Changing a nanobody's side chains against DmsD

The target is the twin-arginine leader-binding protein DmsD from an uncultured Clostridium species: MEEREFLQAFMEYRCGIYYWLKNLYISEPTKEQLIEIINTCREQKLDNTIPVCEGEFVNFFKGIDKRSINKLHKEIKVEYARLFLGPKHVPAPPFESVYRTKTRHMFGETTTEVRKLYKNAGLKIEAKDNLPDDFIGYELEFMYYLSFEALRALNEGDEVVLDKVIKYQYHFIKEHLNTWIKDFTKDIFENTTMEYFKVVANLTNEFIKDDYNNIENLI

The starting binder is a nanobody: QVQLQESGGGLVQAGGSLRVSCAASGRTVSDLITAWFRQAPGKEREFLAAMYPGGFTYYGDSVRGRFTISRDYAKNSVDLQLDGLRPEDTAVYYCAARTKGRGSVSADSYDYWGQGTQVTVSS

This is the structural model for those sequences.
């Protein structure tokens, strides 16, 4: 019971951060999603125990004037398209296979690898836009899904599923996210002038690093 | 083998602040689950705070918002900042560690212990 409370707090934390990250990458964020994050961040207490990049993210969103939300939203949509979609040179291609090949091509062997992992976990990605399965939005959605499953297993006392899911997350970070997330977020940070994308990139990189070290301890 | 040494205890007035430190040797603090406990005379050992190797922190209800756990990599230490101190915070403060696991508020789950440092809060 006492060990369960600590682990539950950790899993709730992780689930929340993955929820933010998957929504900010899987598509251009909606105005409603931005407002939700603003409201959540304004209710958060900041102190010196919060990781620096998370604190910077929270402070950025706390400081957004909601009267300017329409303008900010339009600017984010334009820059999202420029950074990730094209049509010209894409400064930060959001696909694992691009970073793992010398030619920076999509639809490589990593796409097949992650598809198998999603299927083995019982997750089917709906291919609405013909995006490959190794798109950052889908990889983060997979981590969110597994974090949610870990919380359910913990609440139900299902130790077998909990251990299996934590192991699955560790494997996925080690074999997939860690192979490219640093380079991907560096491309974002170096190719944008918008503070929004800088704080998102920094949170993404540092949280994945920290989460790997935290869950490595659990396996 | 992990060895832990607490320091920074002392006498402080109510409402004051104090920083206690736990120097680790034998392993880096970034490879340990570390925790702080305290024990007042005639009472059982009470969990205060813990930190995972990747930096996630967890606090006991009695100290949440007043105490802050942190690491100092240069000193290889885990520190506890004690703010808003009250006479009931008077106790011996103990550092504890384990090398692997889910973390725990139970003292029995920790393998390595320091000798403690006394904190006394006067009215």
């Amino acid at each position: 019971m006492e060990e369960r409370e600590f682990l539950q707090a950790f899993m709730e934390y992780r689930c929340g951060i993955y929820y933010w990250l998957k929504n900010l990458y899987i598509s251009e964020p909606t105005k409603e999603q931005l407002i939700e994050i603003i409201n959540t961040c304004r209710e958060q207490k900041l102190d010196n125990t919060i990781p620096v990049c998370e604190g910077e993210f929270v402070n950025f969103f706390k400081g957004i004037d909601k009267r300017s939300i329409n303008k900010l939203h339009k600017e984010i949509k334009v820059e999202y398209a420029r950074l990730f979609l094209g049509p010209k040179h894409v400064p930060a291609p959001p696909f694992e296979s691009v970073y793992r090949t010398k030619t920076r091509h999509m639809f490589g062997e990593t796409t097949t690898e992650v598809r198998k992992l999603y299927k083995n976990a019982g997750l089917k990605i709906e291919a609405k836009d013909n995006l490959p399965d190794d798109f950052i939005g889908y990889e983060l959605e997979f981590m969110y899904y597994l974090s949610f499953e870990a919380l359910r297993a913990l609440n139900e006392g299902d130790e077998v599923v909990l251990d299996k899911v934590i192991k699955y997350q560790y494997h996925f970070i080690k074999e997939h996210l860690n192979t490219w997330i640093k380079d991907f977020t560096k491309d974002i940070f170096e190719n944008t002038t918008m503070e929004y994308f800088k704080v998102v990139a920094n949170l993404t990189n540092e949280f994945i690093k920290d989460d790997y070290n935290n869950i490595e301890n659990l396996i | 083998q992990v060895q832990l040494q607490e320091s920074g205890g002392g006498l402080v007035q109510a409402g004051g602040s104090l920083r206690v430190s736990c120097a680790a040797s034998g392993r880096t603090v970034s490879d340990l689950i570390t925790a702080w406990f305290r024990q007042a005379p005639g009472k059982e050992r009470e969990f205060l705070a813990a930190m995972y190797p990747g930096g996630f922190t967890y606090y006991g209800d009695s100290v949440r918002g007043r105490f802050t756990i942190s690491r100092d990599y240069a000193k290889n230490s885990v520190d506890l900042q004690l703010d808003g101190l009250r006479p009931e915070d008077t106790a011996v403060y103990y550092c504890a560690a384990r090398t692997k696991g889910r973390g725990s508020v139970s003292a029995d789950s920790y393998d390595y212990w320091g000798q403690g440092t006394q904190v006394t809060v006067s009215s």

The site is largely helical. One part, near the target's N terminus, offers the hydrophobic side chains of Phe6, Leu7, Ala9, Phe10 and Tyr13. Another, near its C terminus, offers the amides of Asn214 and Asn217, and acidic residues lie around both. The nanobody reaches them mainly with its CDR2 and CDR3 loops. Residues are numbered sequentially along each chain, not by an antibody scheme.

All structures and binding effects described here are computed, and none has been measured. Each variant is built on and compared with the template, the best design so far, which at first is the starting nanobody.

The first variant changes tyrosine 52 to aspartate in CDR2. The tyrosine rests against the target's Phe6, Phe10 and Asn214. The calculation strongly disfavors the change and finds no reliable binding pose. A short, charged side chain is probably a poor substitute for a ring beside two phenylalanines. The template keeps Tyr52.

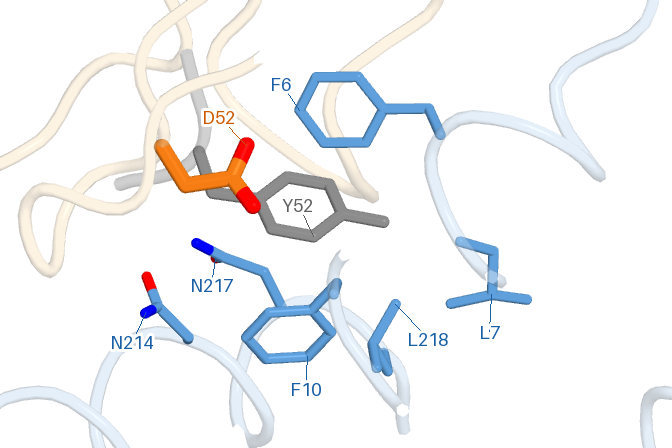
Tyrosine 52 to aspartate near the target's Phe6, Phe10 and Asn214, with the old side chain gray, the new one orange and target residues blue. In every panel, a dashed line is a polar contact in that particular model; the text goes by what most predictions agree on, which may be fewer bonds.

In CDR3, lysine 100 to arginine is paired with serine 104 to alanine. The lysine only grazes the target's Asn217 and Ile219, as the serine does Glu3 and Phe6. This variant is favored and becomes the template. Arg100 hydrogen-bonds to the target backbone at Ile219, while the binder's Ala104 and Val105 both contact the target's Phe6 and make backbone hydrogen bonds to Glu3. The loop seems better seated, though neither change can be credited alone.

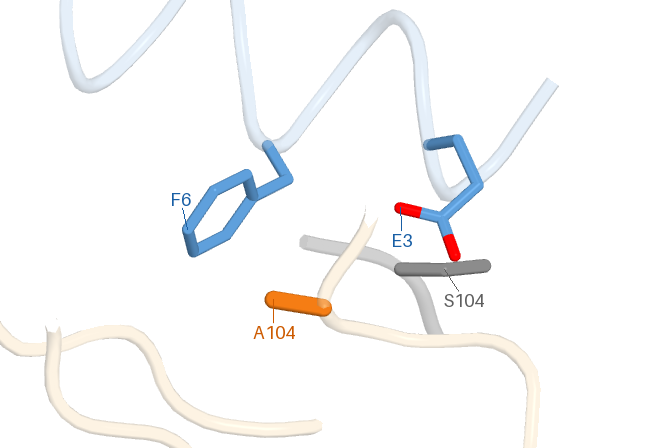
Serine 104 to alanine beside the target's Glu3 and Phe6.

Next comes isoleucine 33 to asparagine in CDR1, where the isoleucine just brushes the target's Asn217. The calculation favors it, and it is carried forward. Asn33 forms a hydrogen bond with Asn217, and giving that amide a polar partner plausibly explains the gain. Some contacts shift elsewhere, with those of the binder's Ala104 dropping out of this model.

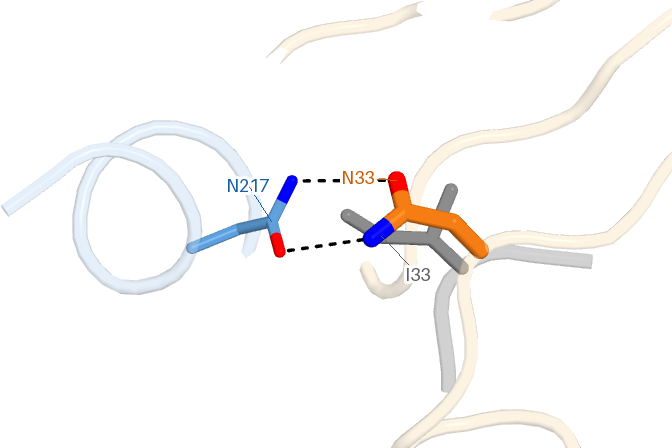
Isoleucine 33 to asparagine beside the target's Asn217.

Proline 53 to asparagine alters a CDR2 residue that lies against the same target Asn217. The variant is strongly favored and takes over as the template. Asn53 hydrogen-bonds to Asn217 and touches the target's Asn213. The binder's Arg100 also gains a salt bridge to the target's Glu216, and the backbone of its Arg102 pairs with that of Asn217. Proline cannot donate a hydrogen bond, so the new amide may help settle both loops against this helix.

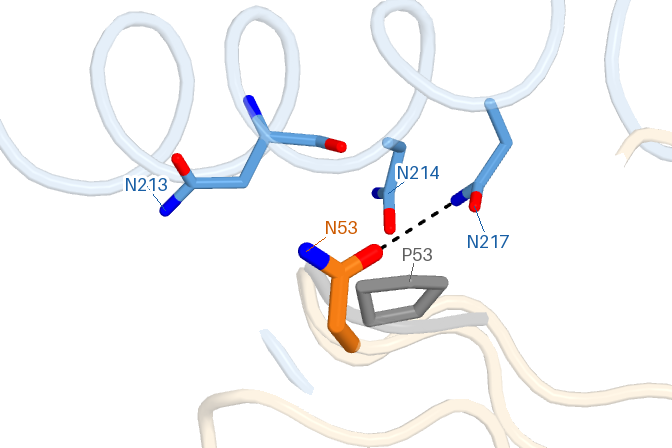
Proline 53 to asparagine among the target's Asn213, Asn214 and Asn217.

Glycine 54 to threonine is then tried with glycine 55 to isoleucine. Both CDR2 glycines use their backbones to hydrogen-bond to the target's Asn214. The pair is heavily disfavored and is dropped. No dependable pose emerges, perhaps because branched side chains crowd the helix or resist a backbone shape that glycine adopts easily.

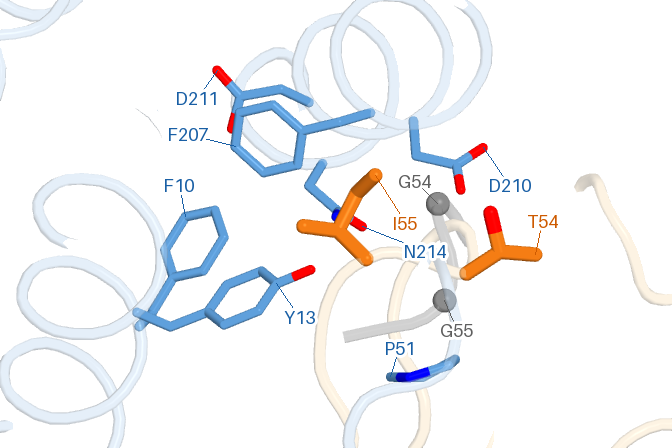
Glycine 54 to threonine and glycine 55 to isoleucine, laid onto the earlier design's pose near the target's Phe10, Asp210 and Asn214.

Serine 109 to glycine removes a CDR3 side chain at a position in faint contact with the target's Glu3. The calculation is essentially indifferent, so the template stands. Gly109 has no lasting target contact, and the binder's Val105 loses touch with the target's Phe6, apparently at little cost.

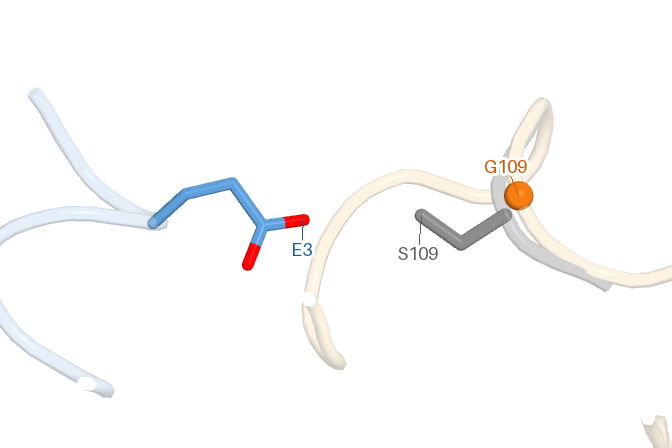
Serine 109 to glycine near the target's Glu3.

Another variant combines asparagine 33 to threonine with alanine 104 to tryptophan. In the template, Asn33 hydrogen-bonds to the target's Asn217, and Ala104 again meets the target's Phe6 and bonds through its backbone to Glu3. The calculation strongly disfavors the combination, which is set aside. It cannot be placed with confidence. Threonine may fall short of Asn217, or tryptophan may be too bulky, and the two effects cannot be separated.

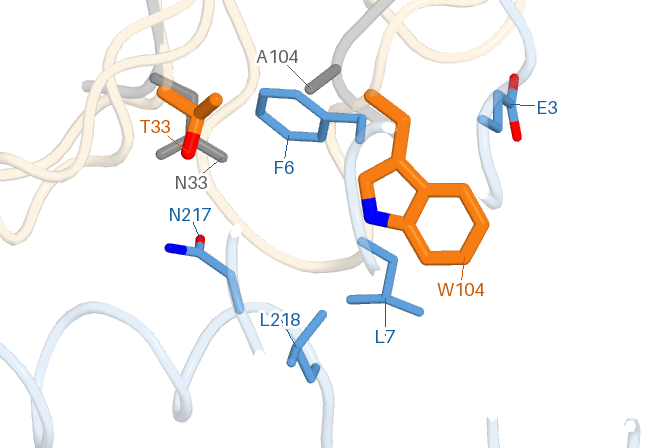
Asparagine 33 to threonine and alanine 104 to tryptophan, with the target's Glu3, Phe6 and Asn217.

Glycine 55 to leucine comes with glycine 103 to aspartate. The former glycine makes a backbone hydrogen bond to the target's Asn214, and the latter, in CDR3, skims the target's Glu3. The result is sharply disfavored, and both glycines stay. Leu55 contacts the target's Asp210 and redirects its backbone bond there, while Asp103 puts a negative charge against Glu3. Backbone bonds from the binder's Arg102 and Ala104 disappear. Charge repulsion and a displaced CDR2 could both contribute.

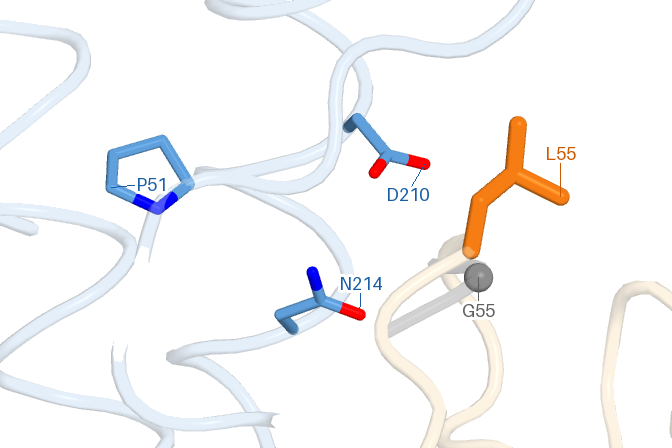
Glycine 55 to leucine near the target's Pro51, Asp210 and Asn214.

Arginine 102 to tyrosine replaces a CDR3 residue that lies along the target's Leu7 and Leu218, forms a salt bridge with Glu159 and pairs backbones with Asn217. This change is strongly disfavored by the calculation, and the arginine is retained. The variant has no trustworthy pose. Tyrosine likely cannot reproduce arginine's combination of a flexible hydrocarbon stem and a positive tip.

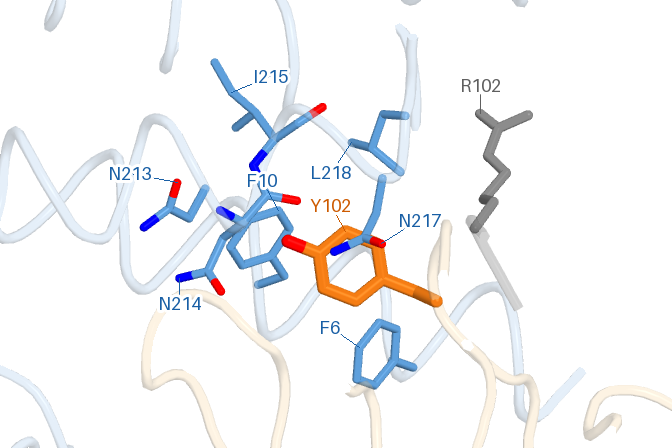
Arginine 102 to tyrosine, laid onto the earlier design's pose near the target's Phe6, Asn217 and Leu218.

Back in CDR2, phenylalanine 56 to aspartate replaces a ring nestled among the target's Phe6, Ala9, Phe10 and Tyr13. The calculation disfavors it by a wide margin, leaving the template as it is. No convincing complex is found, probably because the change removes hydrophobic packing and puts a charge on a nonpolar patch.

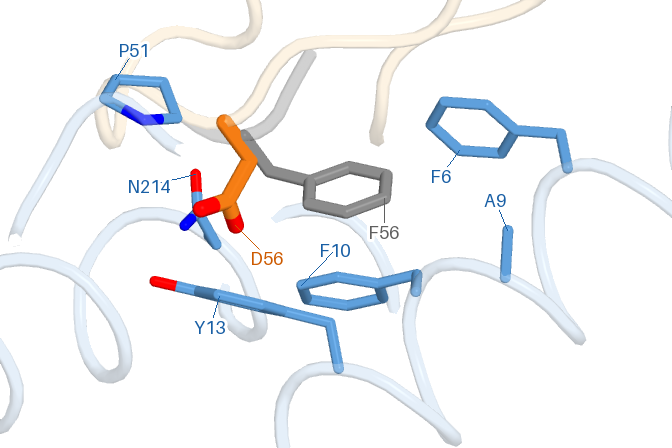
Phenylalanine 56 to aspartate, laid onto the earlier design's pose by the target's Phe6, Ala9, Phe10 and Tyr13.

Threonine 57 to serine trims the neighboring residue, which has no consistent contact with the target. It is neither favored nor disfavored, and is not adopted. Serine also makes no stable contact, so the lost methyl group seems unimportant.

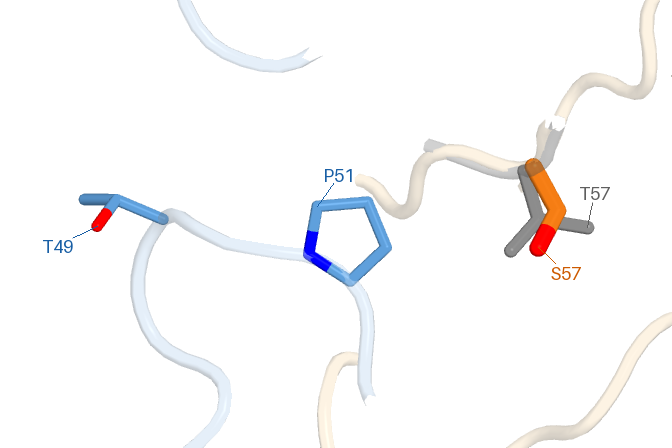
Threonine 57 to serine, with the target's Thr49 and Pro51.

Serine 106 to aspartate affects a CDR3 residue whose backbone hydrogen-bonds to the target's Glu3. The variant comes out about level with the template, which stays. Asp106 keeps the bond and adds contact with Glu3 despite their like charges. The tolerance may reflect a bond that does not depend on the side chain.

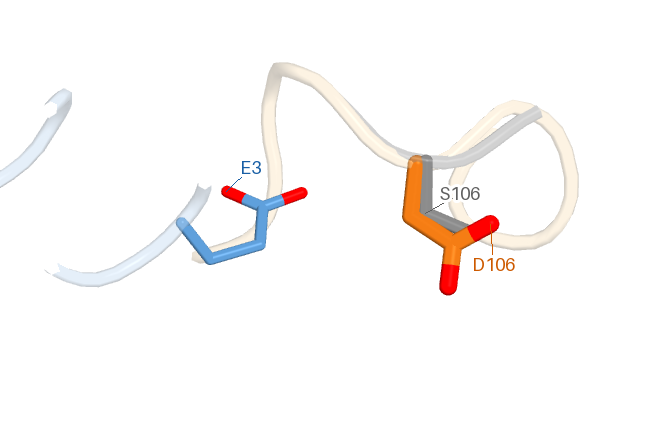
Serine 106 to aspartate beside the target's Glu3.

Tyrosine 52 to phenylalanine is combined with glycine 54 to lysine. The tyrosine now touches the target's Phe6, Phe10, Asn214 and Asn217, and the glycine backbone bonds to Asn214. The calculation strongly disfavors this variant, and it is discarded. The nanobody shifts, with Lys54 forming a salt bridge to the target's Glu206 and Phe52 holding only Phe6. The binder's Asn33 and Asn53 both lose their bonds to Asn217, although Asn53 finds Asn214 instead. The new contacts apparently fail to repay those lost, and either change could be responsible.

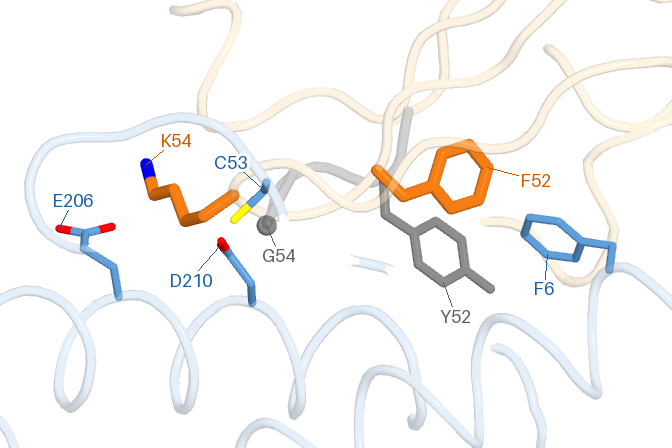
Tyrosine 52 to phenylalanine and glycine 54 to lysine, with the old binder laid onto the new pose near the target's Phe6, Glu206 and Asp210.

Phenylalanine 56 to tryptophan is tried with arginine 102 to serine. The phenylalanine covers the target's Phe6, Ala9, Phe10 and Tyr13, while the arginine engages Leu7, Leu218, Glu159 and Asn217. The pair is heavily disfavored and is not kept. Trp56 reaches the same partners as before, but Ser102 retains only the backbone bond to Asn217. Losing the arginine side chain is the likelier cause, in keeping with the tyrosine variant at 102, though a cost from tryptophan cannot be excluded.

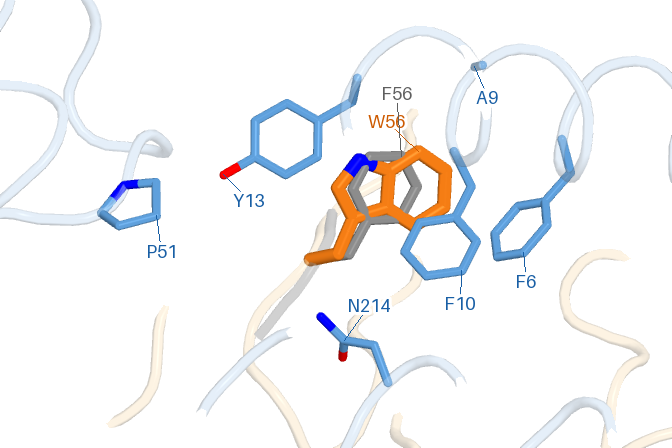
Phenylalanine 56 to tryptophan among the target's Phe6, Ala9, Phe10 and Tyr13.

The best design overall carries isoleucine 33 to asparagine, proline 53 to asparagine, lysine 100 to arginine and serine 104 to alanine. The calculation strongly favors it over the starting nanobody and models its interface with confidence.

Its sequence is: QVQLQESGGGLVQAGGSLRVSCAASGRTVSDLNTAWFRQAPGKEREFLAAMYNGGFTYYGDSVRGRFTISRDYAKNSVDLQLDGLRPEDTAVYYCAARTRGRGAVSADSYDYWGQGTQVTVSS

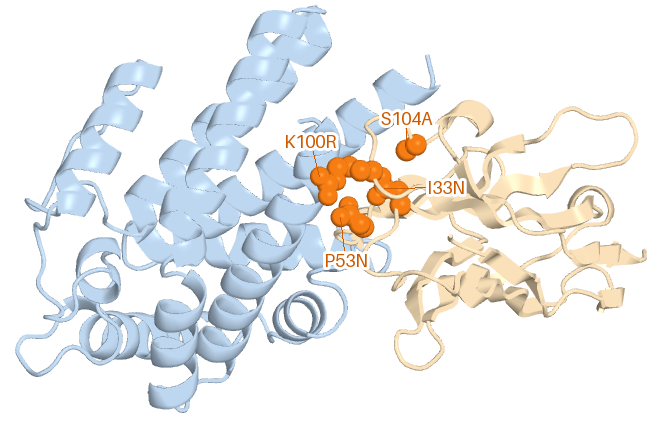
The whole final complex, with the target pale blue, the binder pale orange and the side chains that differ from the start as orange spheres.

Against this target, the predictions favor aromatic side chains at binder positions 52 and 56, covering the patch around the target's Phe6 and Phe10. They favor asparagines at 33 and 53 as hydrogen-bond partners for the target's Asn217, and arginine at 102 to span the target's Leu7 and Leu218 and reach Glu159. On the evidence of paired changes only, they also favor glycines at 54 and 55 beside the target's Asn214, arginine at 100 near its Glu216, and a small alanine at 104. Binder positions 57, 106 and 109 tolerate the changes tried without benefit.

The predictions argue against aspartate on the aromatic patch and against replacing the binder's Arg102. Less certainly, they argue against bulk at 54, 55 or 104, and against a negative charge at 103 next to the target's Glu3.